# A nanobody against a Phenylobacterium TonB family protein

A tyrosine on a helix, with small alanines and a leucine close by, is the most distinctive residue of this site on a TonB family protein from Phenylobacterium sp. The binder was a 116-residue nanobody. All structures and binding outcomes here were computed, with no affinity measurements behind them.

Target sequence: MDLIAASLLLQAATASLPGEVAEARWKRVPSAYERALAYPSQASKTRTAGQATLKCKINDIGAPAHCSVHSEAPAGYGFGKALMSLRSKMRFHAPKAGEDPWVLIAVRFDPDPRKALLIH

Starting nanobody: EVQLQASGGGLVQAGGSLRLSCAASRSIEDFLNLGWYRQAPGKQRELVASILRNGLIFYPDSVKGRFAISRDNAENTVYLQMNSLKPEDTAVYYCNTHLGINEQFWGQGTQVTVSS

In silico complex, binder last:
Amino acid sequence: MDLIAASLLLQAATASLPGEVAEARWKRVPSAYERALAYPSQASKTRTAGQATLKCKINDIGAPAHCSVHSEAPAGYGFGKALMSLRSKMRFHAPKAGEDPWVLIAVRFDPDPRKALLIH
Amino acid sequence: EVQLQASGGGLVQAGGSLRLSCAASRSIEDFLNLGWYRQAPGKQRELVASILRNGLIFYPDSVKGRFAISRDNAENTVYLQMNSLKPEDTAVYYCNTHLGINEQFWGQGTQVTVSS
């Protein structure tokens, strides 16, 4: 009974819309350290949190390619450029034959040092 | 191009302290970080400490509470104060900086040896 229910819940939980980056698709997430290095200087000075979304084609080794900034918020801080600079720190499961290789990659940038590897 | 000159290594008994210095060939205010890595024989190079442009500081658990990184922008220098040293801290220590996420520069290493 619980095994069947758990299987159905796992299937529903892993179902995702086309172009959405589901948890199962990441192989390497940029570390908190790497995200902190990329933090836009203007946003860091004002302690402004933000997010950006890239649209990328995932190649056959799982690396993002042909990326463009899909969106960023707030505008004017460079969060899109910051996320673009992190492309080399991203890996995904490569698309299988017949899968849509295009994905949206969304990352939040938080200025709170407790979200990074600091002494607490 | 950036040149980094690390110094301050040496031999010390367990429980002792050392202070490493890393002088940069240019102003460090535009660097994304200044940091220290170490590599013991047969091991991969690992992050020991990094201070970012915005003042955030990162340490792995293995050194947290024992090591302290600081910088002096006027002297273009970063320091690593290493306290309560253990034989496991024996390694070559390298200073490093990023100008961009994928644009790293490394100094020559300085040997730290901790005897029991």

Residues are numbered sequentially along each chain, without an antibody numbering scheme. In the starting model, binder N33 and S50 hydrogen-bonded to that tyrosine, target Y33. CDR2 covered the helix around it, while CDR3 reached from target L37 to S85 and S88. Every mutation was made in the nanobody, on the best design so far.

## R53N/F58L/I101F

In CDR2, R53 grazed target Y39 and S41, and F58 lay against target A32, Y33 and A36. In CDR3, I101 rested on target L37, A38, S85 and L86. The short version for R53N/F58L/I101F: likely far worse binding, by prediction. No reliable pose emerged. Reshaping two hydrophobic contacts at once may have spoiled the fit, but no single mutation could be blamed.

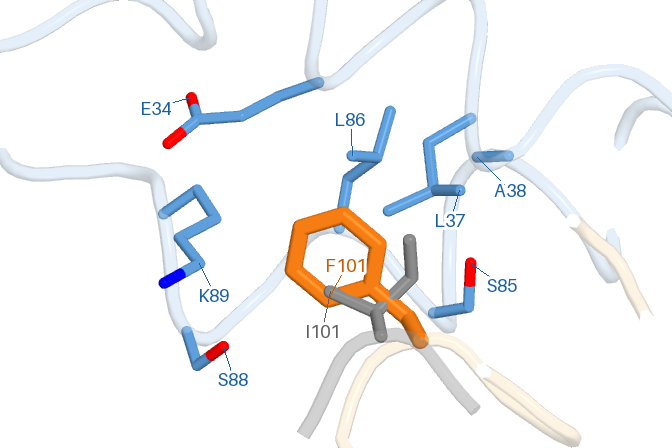
I101F near target L37, A38, S85 and L86, with the old side chain gray, the new one orange and target residues blue. The close-ups each come from a single predicted structure, whose polar contacts are dashed; the description keeps to bonds found in a majority of the models.

## N54Y/F58M/N102Q

Binder N54 and N102 hydrogen-bonded to target S44 and S88 respectively, and F58 sat beside target Y33. Against the best design so far, this mutant was predicted to bind far more weakly. It could not be placed with confidence, perhaps because both hydrogen-bonding side chains grew while an aromatic ring was lost.

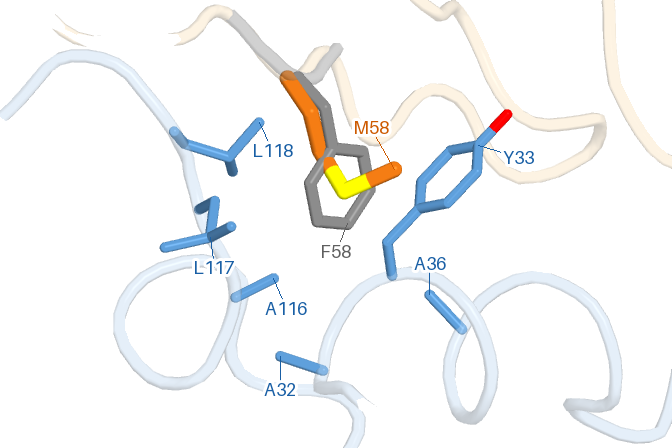
F58M near target A32, Y33 and A36, with the mutant laid onto the earlier pose.

## L52P/Y59E/N102R

Binder L52 covered target Y33, A36 and L37, Y59 had no lasting contact, and N102 bonded to target S88. Predicted binding after L52P/Y59E/N102R was greatly reduced, with no dependable pose. Proline may have distorted CDR2, though the two new charges could also have mattered.

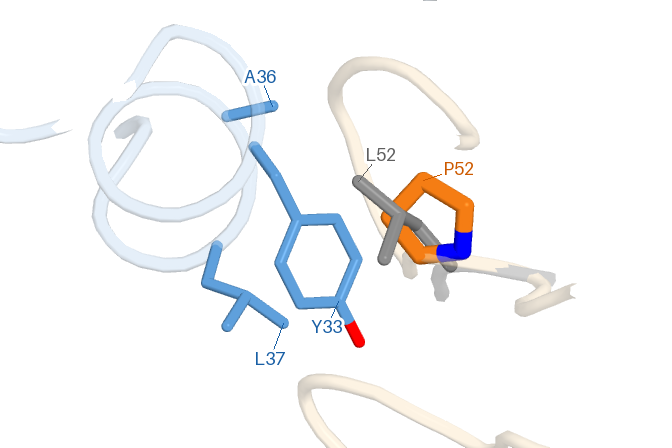
L52P near target Y33, A36 and L37, with the mutant laid onto the earlier pose.

## F31Y

F31, in CDR1, made no steady contact with the target. In short, F31Y was predicted to bind better, and it was carried forward. The tyrosine made no steady contact either, so the interface did not explain the gain.

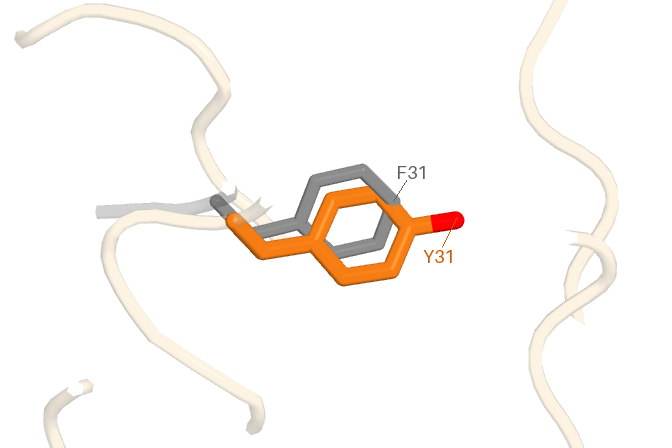
F31Y, with no target residue close enough to be drawn.

## F58I

This mutation replaced the ring lying on target A32, Y33 and A36. The F58I mutant was predicted to bind more weakly than the best design so far, and was dropped. Isoleucine kept target Y33 and reached L117 but left both alanines. Binder L52 also lost target Y33, and binder I101 lost target S85. A broad ring probably covered the small alanines better than a branched side chain could.

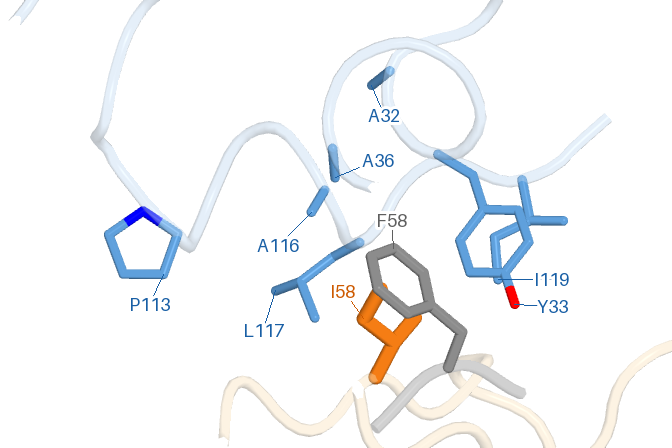
F58I near target A32, Y33, A36 and L117.

## L52I/H98K/N102L

Binder L52 lay across target Y33, A36 and L37, and H98 in CDR3 also touched L37. Binder N102 now hydrogen-bonded to target S88 and the S85 backbone. Modelled binding after these mutations fell steeply, and the pose was uncertain. Putting a charge beside a leucine and a hydrocarbon beside serines plausibly mismatched both surfaces.

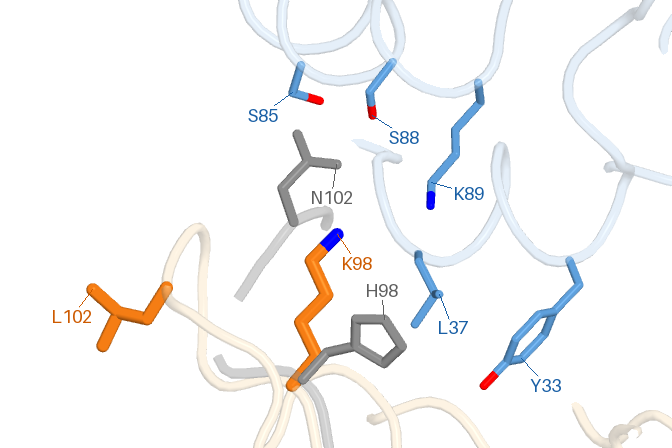
N102L and H98K near target L37, S85 and S88, with the mutant laid onto the earlier pose.

## I101L

Binder I101 was then nestled against target E34, L37, S85 and L86. The verdict on I101L was worse predicted binding. Leucine kept all but E34. The two side chains are isomers, so the position of the branch may have mattered to the fit.

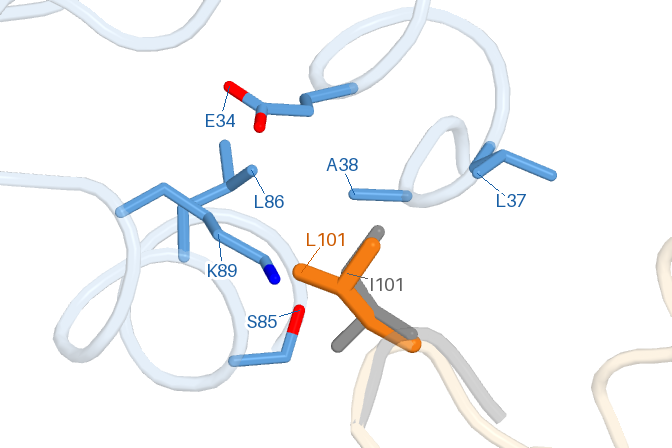
I101L near target E34, L37, S85 and L86.

## N102E

The amide of binder N102 bonded to target S88 and the S85 backbone. This mutant and the best design so far were predicted to bind about equally, so asparagine stayed. Glutamate lost the backbone bond but kept the one to target S88, packed against that serine and formed a salt bridge with target K89. The gains and the loss apparently cancelled, and an exposed salt bridge often adds little.

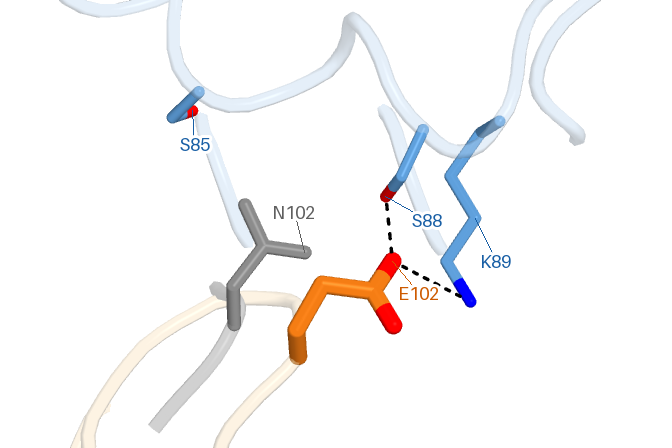
N102E near target S85, S88 and K89.

## N33G/L52F/F58K

Binder N33, in CDR1, hydrogen-bonded to target Y33 and touched L37, while binder L52 and F58 both lay on target Y33 and A36. Predicted binding after N33G/L52F/F58K dropped sharply, leaving no trustworthy pose. Removing a side chain and placing a charge on a hydrophobic patch were both plausible causes.

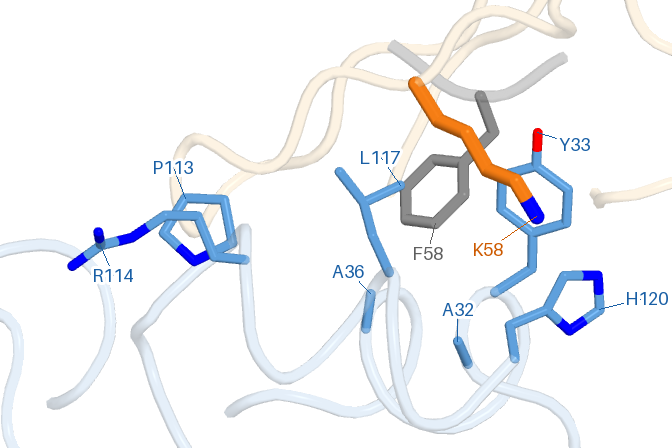
F58K near target A32, Y33 and A36.

## L52F/R53N/L56F

Within CDR2, L52 covered target Y33, A36 and L37, R53 only brushed target S41, and L56 rested on target P113. The short version for L52F/R53N/L56F: likely better binding in the model. All three were carried forward.

Binder F52 covered the same residues as leucine had, and F56 spread over target D112 and P113. Binder N53 hydrogen-bonded to target S44 and the backbones of S41 and K45, and packed against S44 and K45. Its short amide seemed well matched to this polar stretch of helix.

The surroundings shifted too. Binder framework residue Y37 took over hydrogen bonding to target Y33 from binder N33 and S50. Binder L32 met target S41, and the binder N54 backbone bonded to target R47. This mutant alone could not divide the credit, but it showed that L52F and R53N, each seen earlier in a poor combination, were not harmful in every setting.

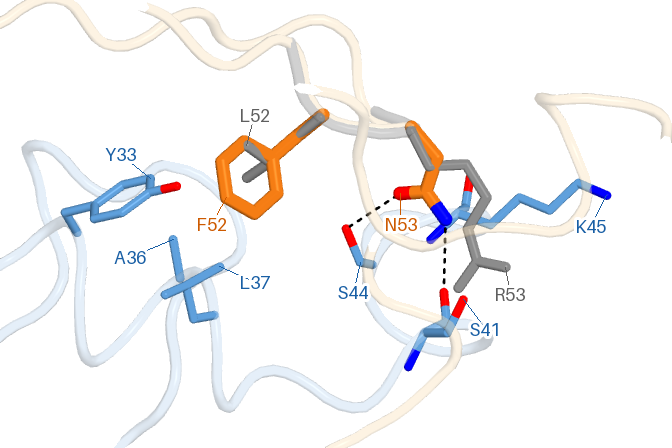
L52F and R53N near target Y33, L37, S41, S44 and K45, with the old binder laid onto the new pose.

## F52G/F56L/F58I

Together, these three binder rings covered target A32, Y33, A36, L37, D112 and P113. Relative to the best design so far, the mutant was expected to bind far more weakly. No convincing pose was found, probably because so much of CDR2's hydrophobic surface had gone.

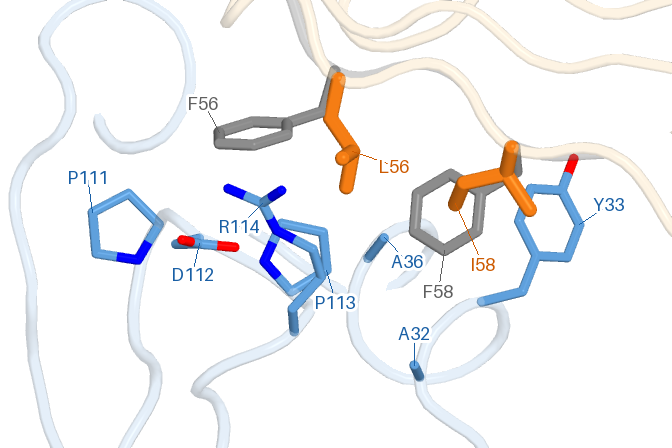
F58I and F56L near target Y33, A36 and P113, with the mutant laid onto the earlier pose.

## N53G

Binder N53 held hydrogen bonds to target S41, S44 and K45. Predicted binding after N53G was much reduced, and the complex had no well-defined pose. Glycine removed the amide and may also have loosened the loop. As a lone mutation, it marked this asparagine as important.

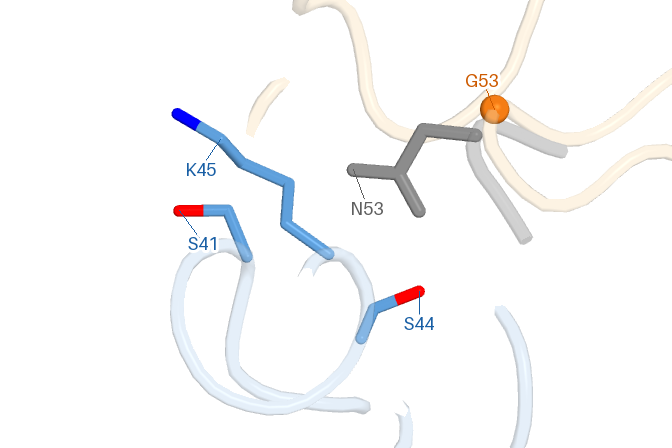
N53G near target S41, S44 and K45.

## L32F

Binder L32, in CDR1, sat against target L37 and S41. In brief, L32F was predicted to bind far worse. The ring reached further, adding target Y39 and S44, but binder N53 lost its bonds to the target S41 and K45 backbones and its packing on S44. The extra bulk probably crowded out a more valuable neighbour.

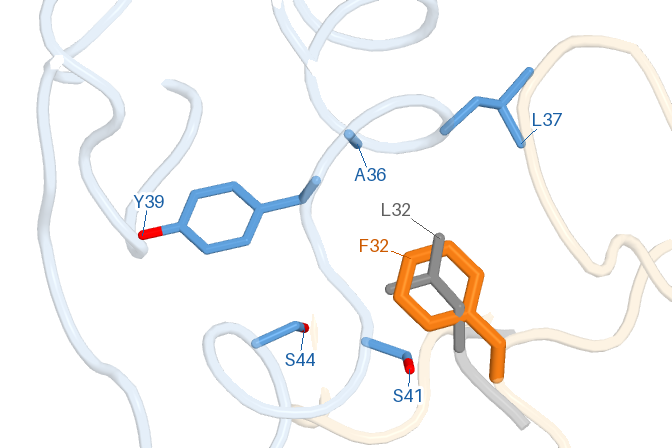
L32F near target L37, Y39, S41 and S44.

## N53S

This mutation exchanged the amide bonded to target S41, S44 and K45 for a hydroxyl. The N53S mutant was predicted to bind more weakly than the best design so far. Serine made no lasting contact. Binder F56 gained target R114, but binder L32 lost target S41 and the binder N54 backbone lost target R47. Polarity alone seemed insufficient without asparagine's reach and its pairing of donor and acceptor.

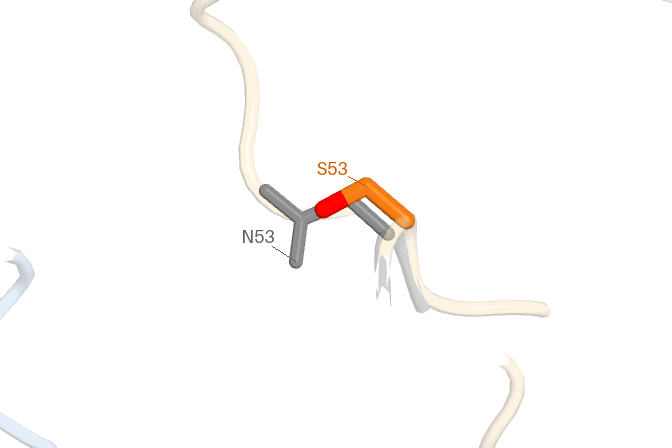
N53S, with the old binder laid onto the new pose and no target residue close enough to be drawn.

## L34M/N54S/G100D

L34 in CDR1 had no steady contact, and G100 in CDR3 only skimmed target L37. Binder N54 bonded through its own backbone to target R47, and also to the target P111 backbone. Predicted binding after L34M/N54S/G100D improved, and all three were kept.

Binder S54 retained the R47 bond, gave up P111 and settled against target S44. Binder M34 and D100 added no real contact. Elsewhere, binder D30 gained a backbone hydrogen bond to target S41 and a salt bridge with K45, and binder F56 reached target A36 as binder F58 left A32 and A36. A small repositioning may have been responsible, but no mutation was isolated.

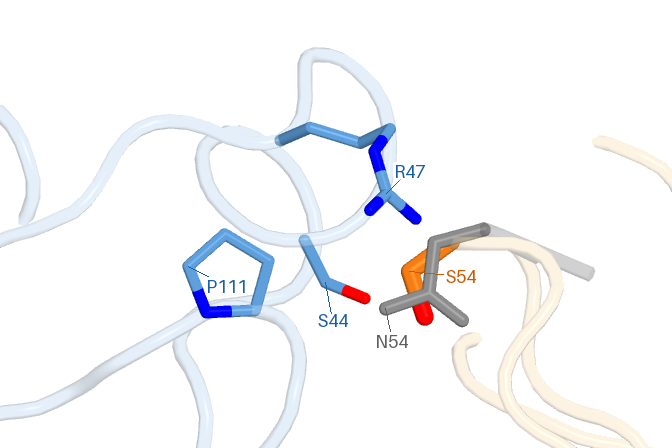
N54S near target S44, R47 and P111.

## N53R/S54N/F56L

Binder N53 bonded to target S41, S44 and K45, S54 met target S44 and R47, and F56 covered target A36, P113 and R114. The summary for this return to three starting residues was worse predicted binding. Arginine only grazed target S41 and K45, asparagine only grazed S44, and leucine kept just P113. Binder F58 regained the two target alanines, but binder D30 lost both its interactions. A long, positive side chain probably suited the neighbourhood of target K45 poorly.

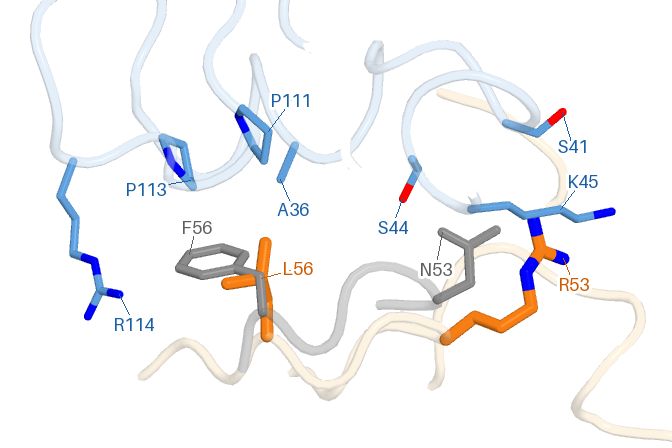
F56L and N53R near target A36, S41, K45, P113 and R114.

## L32V/N53R/F58I

Binder L32 touched target L37 and S41, N53 bonded along S41 to K45, and F58 lay on target Y33. Compared with the best design so far, this mutant was predicted to bind far more weakly. Valine kept only target L37, arginine hardly reached S41, and isoleucine moved to P113. Binder D30 again lost its interactions, and binder L47 left target Y33. New contacts from binder N33 and I101 apparently could not offset the loosened hold on the polar stretch.

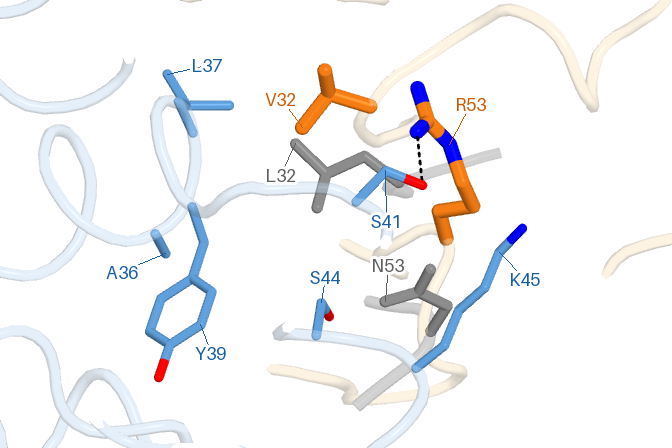
N53R and L32V near target L37, S41, S44 and K45.

## S50F/N53Y/N102H

Binder S50 sat against target Y33 and N53 against S41, S44 and K45, while N102 no longer had a steady contact. Computed binding after S50F/N53Y/N102H was far lower, with no credible pose. Large rings at two closely fitted CDR2 positions may simply have lacked room.

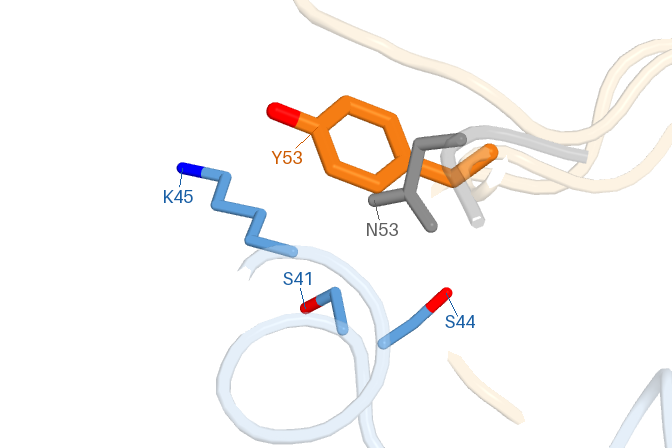
N53Y near target S41, S44 and K45.

## E103T

E103, in CDR3, had no persistent contact with the target. The short version for E103T: likely far worse binding, as modelled. Threonine made no steady contact either. Binder N33 gained a bond to target Y33 and binder I101 reached target K89, but binder D30 lost target S41 and K45, and binder N53 lost the S41 backbone. The contacts did not explain how the mutation caused these shifts.

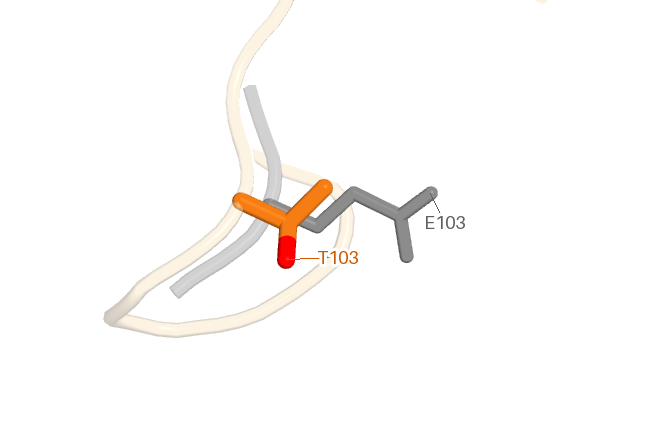
E103T, with the old binder laid onto the new pose and no target residue close enough to be drawn.

## The resulting design

The best design overall carried F31Y/L34M/L52F/R53N/N54S/L56F/G100D. It was predicted to bind far better than the start, with moderate confidence in its interface.

Final nanobody: EVQLQASGGGLVQAGGSLRLSCAASRSIEDYLNMGWYRQAPGKQRELVASIFNSGFIFYPDSVKGRFAISRDNAENTVYLQMNSLKPEDTAVYYCNTHLDINEQFWGQGTQVTVSS

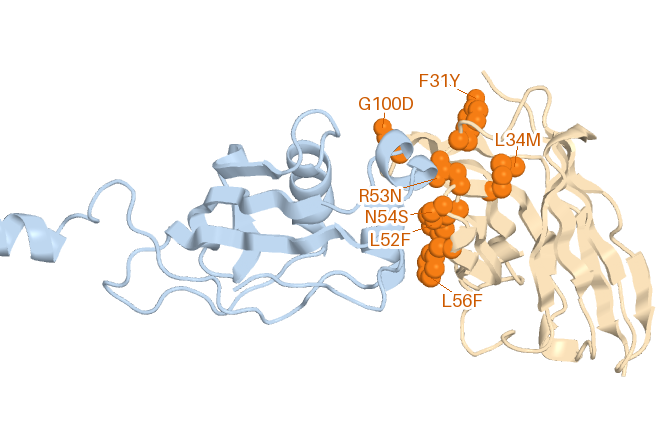
The whole final complex, with the target pale blue, the binder pale orange and side chains that differ from the start as orange spheres.

## What the target wants from a binder

The predictions favored hydrophobic cover over target Y33, A36 and L37, extending to P113. Phenylalanines at binder positions 52, 56 and 58 supplied it, though only position 58 was tested alone. Binder Y37 hydrogen-bonded to target Y33, with binder L47 and S50 packed alongside. Binder H98 and I101 covered target L37, and isoleucine was preferred to leucine at 101.

At target S41, S44 and K45, the models favored compact polar groups. Asparagine at binder position 53 had the clearest support. It was flanked by a leucine at 32, a serine at 54 whose backbone bonded to target R47, and an aspartate at 30 paired with target K45.

The predictions argued against shrinking binder N53, enlarging L32 or replacing the ring at 58 with isoleucine, and combinations with a long or bulky residue at 53 also fared poorly. They favored keeping binder Y31 and E103, although neither touched the target steadily. Extra contacts were no guarantee of better predicted binding, especially when the hydrogen bonds around target S41 were lost in exchange.